Q: What is the target, and where does the binder sit?

A: It is a DUF1330 domain-containing protein from Alphaproteobacteria. A helical minibinder of 73 residues lies against one of its helices and the neighboring strands and loops. All structures and binding effects here are model predictions, not experimental findings.

Q: Here is the target: MPKGYVIAHATVTDPEKWAAYVAKSKIALDKYEGKPIVRGGRHEIVEGNGTARNVVLEFPSYEHAHGYATSPEYAEAKALRQGAGTLDITVVEGV

And the starting binder, our first working design: SKEFERTVLENLAAVLEILEEPEEKHEDLLEELKKRNPEDADQYEEDYEMLKEFSEEKRRKTLESVRRRLAQL

Backbone model:
């Protein structure tokens, strides 16, 4: 059964407010059985435009990943990061 | 949830304090921090990678805001 993934690229400008987002988003992450497999690790931009913070969350299915990203719990967390950085999110099914 | 936010903020503060030291000390200080809290080792590295790109003034203001938020929890 293919896993689902959230792939995100971030720039953090206010880490104190971002911490509130991280903490709140864990509620949604746990509810949808997500786990971080990449989260802000060492990076190098080898080609093209990238960001300093890169995230991959793994979920049991595409539906779990999509449910997480569109959940009311995640929406509440998203509000906390307003003005504290940028985040691009893509939900994708794995192989 | 408030306990997890406290942990995230405490990790940020610890790394910001390391970044106040001269760069030649950072590796040893980070290693000491990881030994004390091995469960947070990846988070310390993630925070260091992000925060080292901030200006000194921005790091100081960030540490101040982190400490203020911790006092509220």
């Amino acid at each position: 059964m293919p896993k689902g993934y959230v792939i995100a690229h971030a720039t953090v400008t206010d880490p104190e407010k971002w911490a509130a987002y991280v903490a709140k988003s864990k509620i949604a992450l746990d509810k949808y059985e997500g786990k971080p497999i990449v989260r802000g690790g060492r990076h190098e931009i080898v080609e093209g435009n990238g960001t300093a913070r890169n995230v991959v969350l793994e979920f049991p299915s595409y539906e779990h990943a999509h449910g997480y990203a569109t959940s009311p719990e995640y929406a509440e967390a998203k509000a906390l990061r307003q003005g504290a950085g940028t985040l691009d999110i893509t939900v994708v099914e794995g192989v | 949830s408030k306990e997890f936010e406290r942990t995230v903020l405490e990790n940020l503060a610890a790394v910001l304090e390391i970044l106040e030291e001269p760069e030649e000390k950072h590796e040893d200080l980070l290693e000491e921090l990881k030994k004390r809290n091995p469960e947070d080792a990846d988070q310390y590295e993630e925070d260091y990678e992000m925060l080292k790109e901030f200006s000194e003034e921005k790091r100081r203001k960030t540490l101040e805001s982190v400490r203020r938020r911790l006092a509220q929890l």

What does the binder mutation Leu12Phe do?

A: Leu12, in helix 1, touches target Pro15. The predicted effect is negative. The ring also reaches target Ala19, but binder Glu5, Leu9 and Met50 lose contacts, suggesting that its bulk disturbs the surrounding fit.

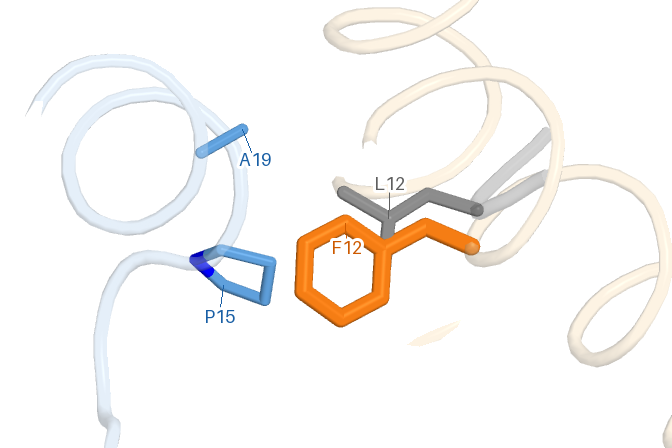
Leu12Phe beside target Pro15 and Ala19, with the old side chain gray, the new one orange and target residues blue. Throughout, dashed lines are the polar contacts of just the one model drawn; the description keeps to bonds found in a majority of the models.

Q: What about Leu12Phe with Glu46Trp and Lys58Gly?

A: Besides Leu12's contact, Glu46 in helix 3 meets target Arg39 and Gly40, and Lys58 in helix 4 hydrogen-bonds to target Thr13's backbone. This design is predicted to bind far worse. No reliable pose emerges; added bulk and the removed lysine may both contribute.

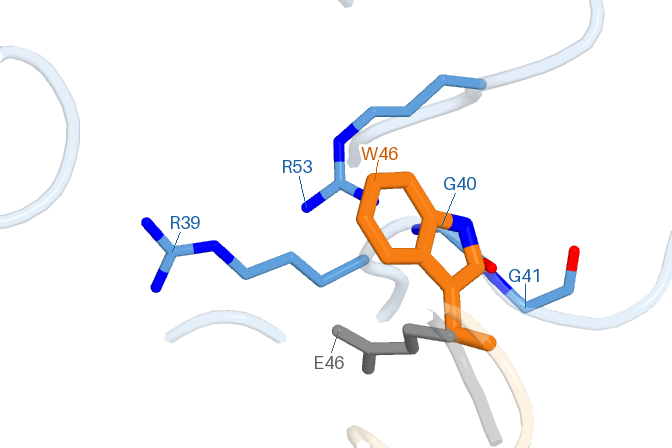
Glu46Trp overlaid on the earlier pose, near target Arg39, Gly40 and Arg53.

Q: And Phe4Glu, Leu12Tyr and Val66His?

A: Phe4 in helix 1 covers target Val22, Ala23 and Lys26, Leu12 meets target Pro15, and Val66 in helix 4 meets target Glu16. The predicted effect is strongly negative. The binder's placement becomes uncertain, perhaps because hydrophobic contact residues turn more polar.

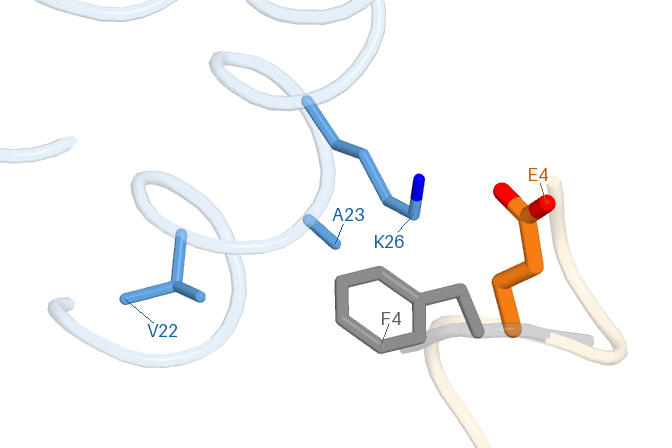
Phe4Glu overlaid on the earlier pose, near target Val22, Ala23 and Lys26.

Q: What does Thr62Tyr do alone?

A: Thr62, in helix 4, rests against target Pro15. The mutation is predicted to diminish binding sharply. There is no dependable pose to inspect, but tyrosine may be too large here.

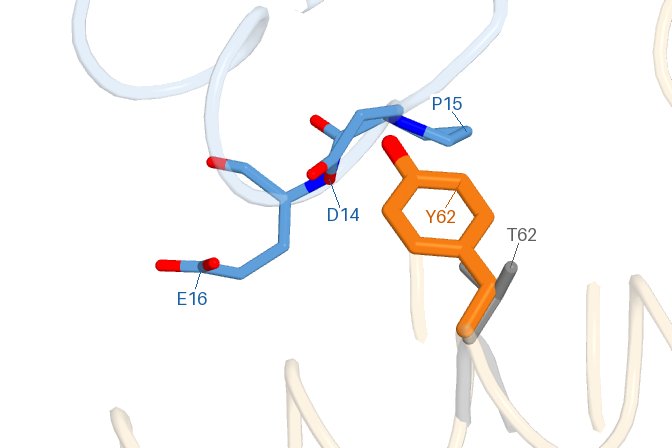
Thr62Tyr overlaid on the earlier pose, near target Asp14, Pro15 and Glu16.

Q: How about Val8Thr, Leu51Lys and Phe54Ile?

A: Val8 in helix 1 touches target Ala19. Leu51 in helix 3 grazes target Pro15, which the binder's loop residue Phe54 also contacts. The design is predicted to bind much worse. Its pose is unresolved, and a poorer hydrophobic surface is one possible cause.

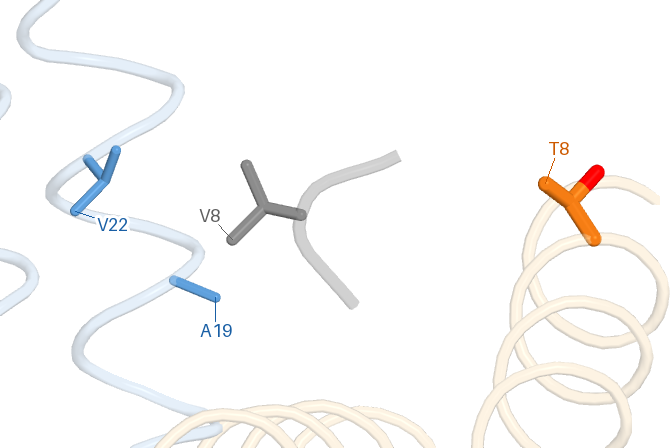
Val8Thr overlaid on the earlier pose, near target Ala19 and Val22.

Q: And Glu46Ser?

A: Glu46 lies against target Arg39 and Gly40. Serine is predicted to boost binding, and it enters the working design. It stays against Gly40 and hydrogen-bonds to target Arg53 and the Arg39 backbone, so a short hydroxyl side chain probably fits this spot more closely.

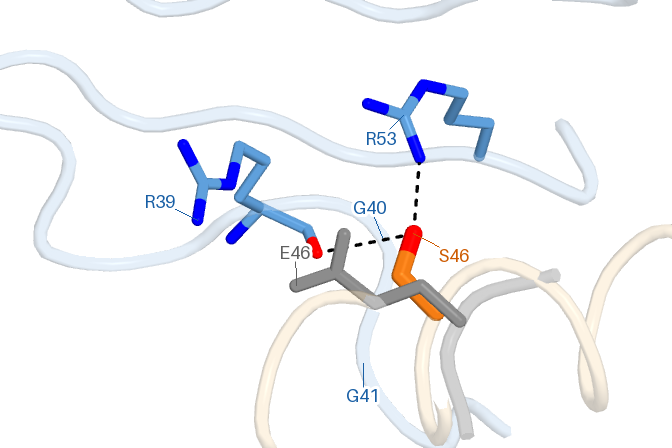
Glu46Ser with target Arg39, Gly40 and Arg53.

Q: What happens on adding Leu9Tyr, Leu12Tyr and Met50Lys?

A: Leu9 in helix 1 touches target Glu16 and Ala19, Leu12 touches target Pro15, and Met50 in helix 3 spans target Val12 and Pro15. The predicted effect is strongly negative. No trustworthy pose remains; crowding by the rings or a charge on the nonpolar patch could be responsible.

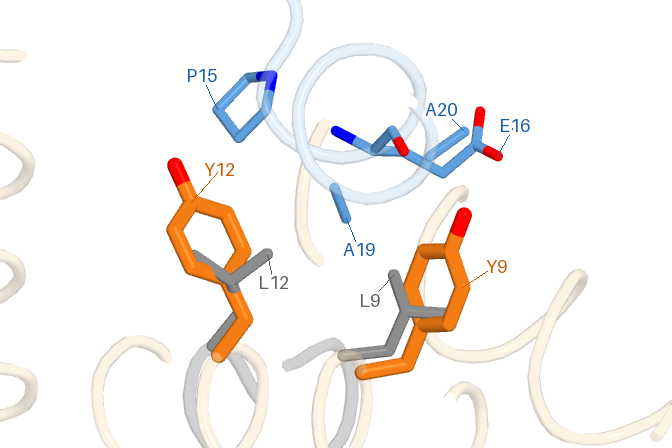
Leu9Tyr and Leu12Tyr overlaid on the earlier pose, near target Pro15, Glu16 and Ala19.

Q: And Leu12Phe with Glu45Lys and Glu49Phe?

A: Leu12 meets target Pro15. In helix 3, Glu45 has no stable partner and Glu49 touches target Arg42. Together the mutations are predicted to diminish binding greatly. Phe12 adds target Ala19, Lys45 stays free and Phe49 keeps Arg42, while binder Met50 loses Pro15 and binder Ser65 loses target Glu16. That partly echoes Leu12Phe alone, though any of the mutations may contribute.

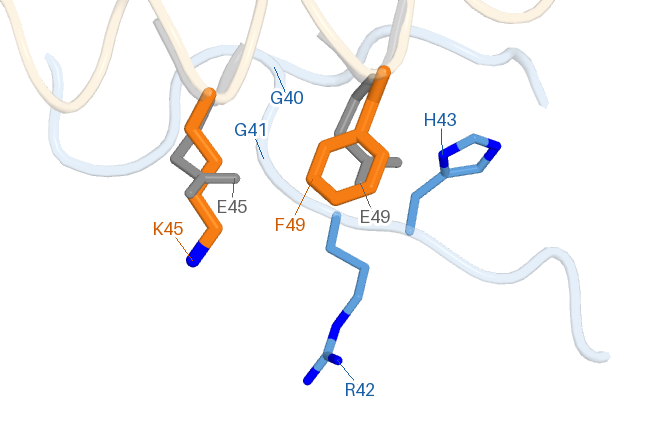
Glu49Phe and Glu45Lys with target Gly40 through His43.

Q: What about Val8Leu, Glu24Gly and Glu49Gln?

A: Val8 touches target Ala19 and Glu49 target Arg42, while Glu24 in helix 2 makes no lasting contact. This is predicted to bind better and becomes the working design. Leu8 extends to target Val22 and Ala23 as binder Phe4 gives up Val22; Gln49 keeps Arg42, and Gly24 stays unengaged. Leucine's reach may help, but its effect is not isolated.

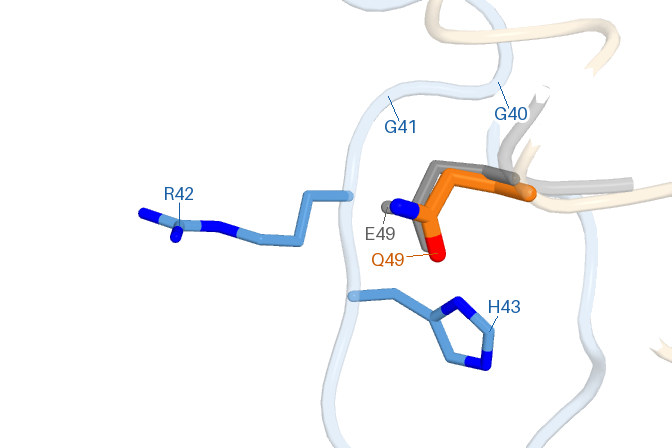
Glu49Gln with target Gly40 through His43.

Q: What does Phe54Met do?

A: Phe54 leans on target Pro15. The predicted effect is about neutral, so the working design stands. Methionine keeps that contact, binder Leu51 gains it, and binder Lys58 stops resting against target Thr13. Another sizable hydrophobic residue can apparently serve here.

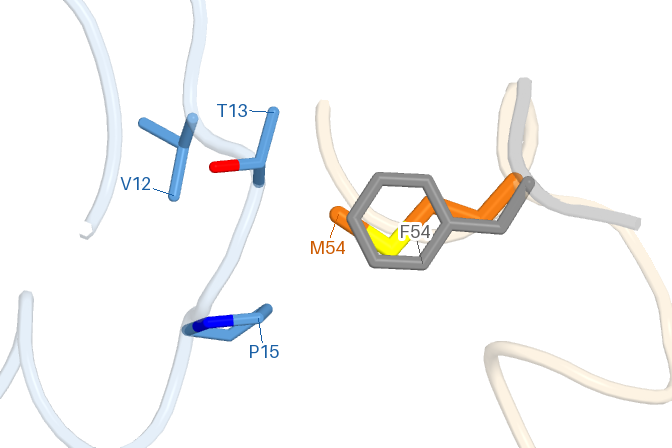
Phe54Met with target Val12, Thr13 and Pro15.

Q: And Phe4Tyr, Glu45Ile and Phe54Asn?

A: Phe4 now touches target Ala23 and Lys26, Glu45 brushes target Gly40, and Phe54 meets target Pro15. The design is predicted to bind far worse. Tyr4 adds target Val22 and a hydrogen bond to target Arg39, Ile45 reaches target Arg42, and binder Gln49 hydrogen-bonds to target His43. However, binder Asn54 and Met50 lose Pro15, and binder Lys58 loses packing with target Thr13. Those losses seem to outweigh the gains.

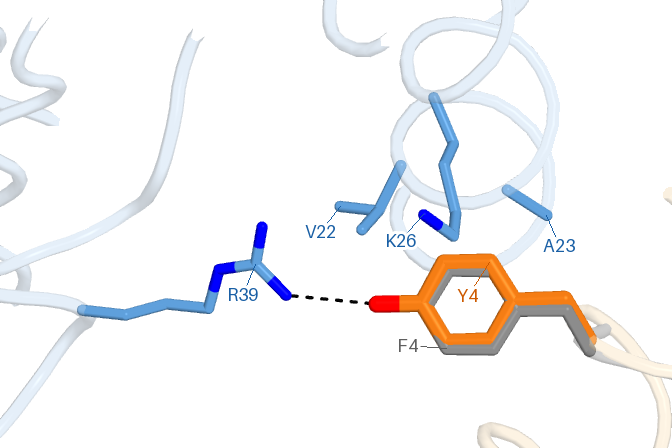
Phe4Tyr with target Val22, Ala23, Lys26 and Arg39.

Q: How do Ser1Glu, Glu5Ser and Phe54Tyr fare?

A: The terminal Ser1 skims target Ala23, Glu5 in helix 1 touches target Ala20 and Ala23, and Phe54 meets target Pro15. Their predicted effect is strongly negative. Glu1 grazes target Lys24, Ser5 disengages, and Tyr54 keeps Pro15 while hydrogen-bonding to target Val12's backbone. Despite some gains elsewhere, binder Phe4, Leu8 and Leu9 lose contacts, so helix 1 may sit less well.

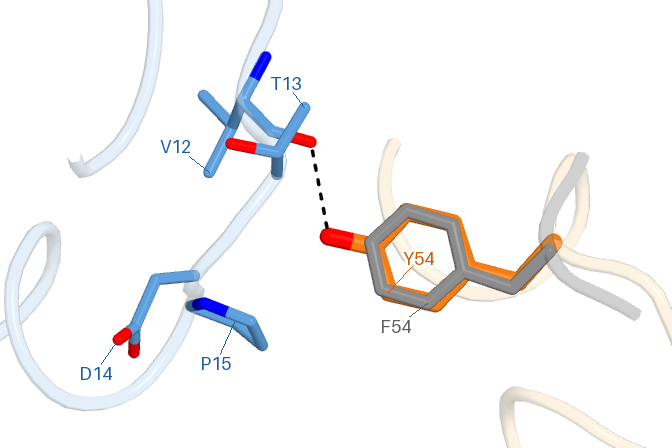
Phe54Tyr with target Val12 through Pro15.

Q: What about Gln49Glu?

A: Gln49 touches target Arg42. Restoring glutamate is predicted to leave binding about the same, so the working design is unchanged. It adds target Gly41 and a hydrogen bond to target His43, gains perhaps offset by the cost of taking water away from a charge.

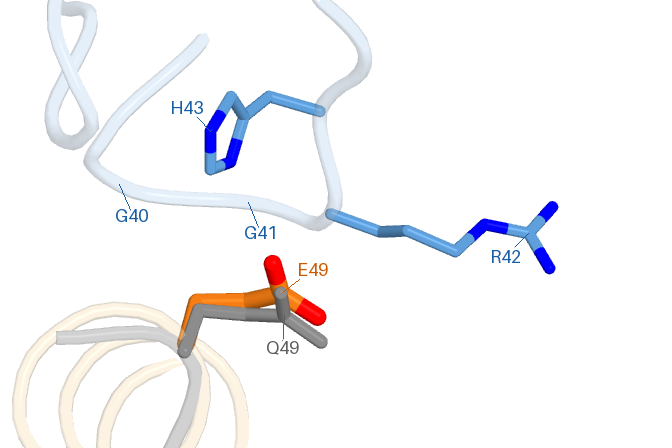
Gln49Glu with target Gly41, Arg42 and His43.

Q: And Leu8Phe?

A: Leu8 sits against target Ala19, Val22 and Ala23. The mutation is predicted to diminish binding sharply. Phe8 keeps Val22 and Ala23 but loses Ala19, probably because the rigid ring cannot settle as closely against the helix.

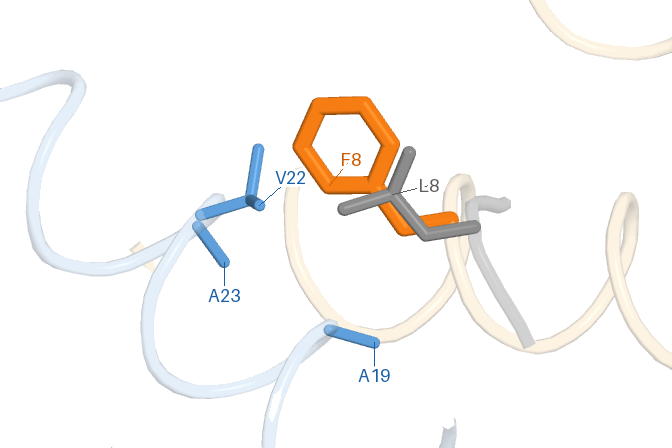
Leu8Phe with target Ala19, Val22 and Ala23.

Q: What of Leu8Val, Gln49Glu and Gln72Ala?

A: Leu8 has those same helix contacts, Gln49 touches target Arg42, and Gln72 in helix 4 has no regular partner. The predicted effect is positive, making this the working design. The pose shifts: Val8 meets target Ala19 and Ala20, Glu49 meets target Gly40, and Ala72 stays free. Binder Phe4 trades target Lys26 for Ala20, Lys24 and Leu80, while binder Glu5 and Leu9 lose contacts. The new seating may explain the gain, which no single mutation can claim.

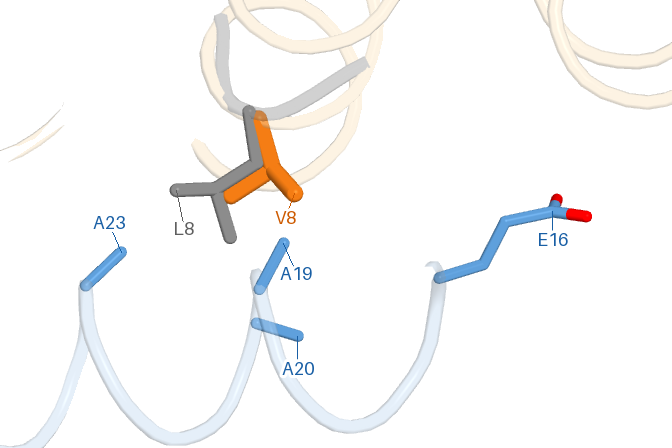
Leu8Val, with the old binder overlaid on the new pose, near target Ala19 and Ala20.

Q: And Gln43Phe?

A: Gln43, in helix 3, touches target Ala23 and hydrogen-bonds to the backbone of target Ala19 and Ala23. The design is predicted to bind about equally well and is not carried forward. The ring lies against target Ala23 and Lys26, possibly making up for the lost hydrogen bonds.

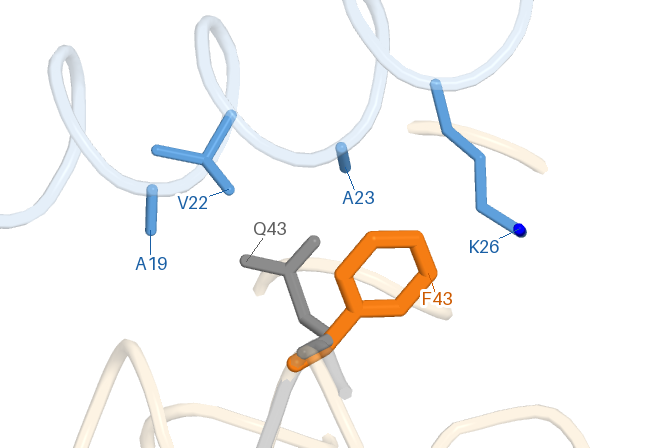
Gln43Phe with target Ala19, Ala23 and Lys26.

Q: Which design comes out best overall?

A: The working design carrying Glu24Gly, Glu46Ser and Gln72Ala, with positions 8 and 49 back at their starting residues. It is predicted to bind far better than the start, with a confidently modelled interface. Only Glu46Ser has an isolated benefit; direct contacts do not explain what Gly24 and Ala72 add.

Its sequence is: SKEFERTVLENLAAVLEILEEPEGKHEDLLEELKKRNPEDADQYESDYEMLKEFSEEKRRKTLESVRRRLAAL

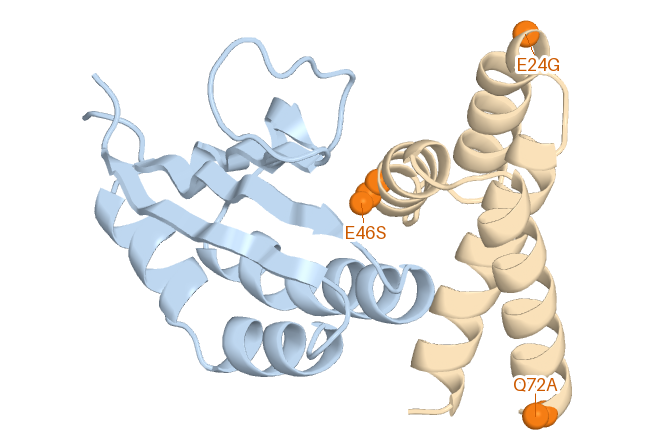
The final complex, with the target pale blue, the binder pale orange and side chains that differ from the start as orange spheres.

Q: So what does this target want from a binder?

A: The predictions favor hydrophobic cover around target Val12, Pro15 and Trp18, supplied by binder Met50, Leu51 and Phe54, with methionine tolerated at 54 and Lys58 alongside. Along the target's alanine-rich helix, they favor binder Phe4 with aliphatic residues at 8 and 12.

Polar contacts complete the modelled interface. The binder's small Ser46 hydrogen-bonds to target Arg53, and its Gln43 to the target helix's backbone, though phenylalanine does about as well at 43. Binder Thr62, Ser65, Val66 and Arg69 surround target Glu16, with Ser65 giving a hydrogen bond and Arg69 a salt bridge.

The predictions disfavor aromatic rings at binder positions 8, 12 and 62. Less certainly, since those mutations come in groups, they also disfavor charged or polar residues at 50, 51 and 54, even in designs that gain hydrogen bonds.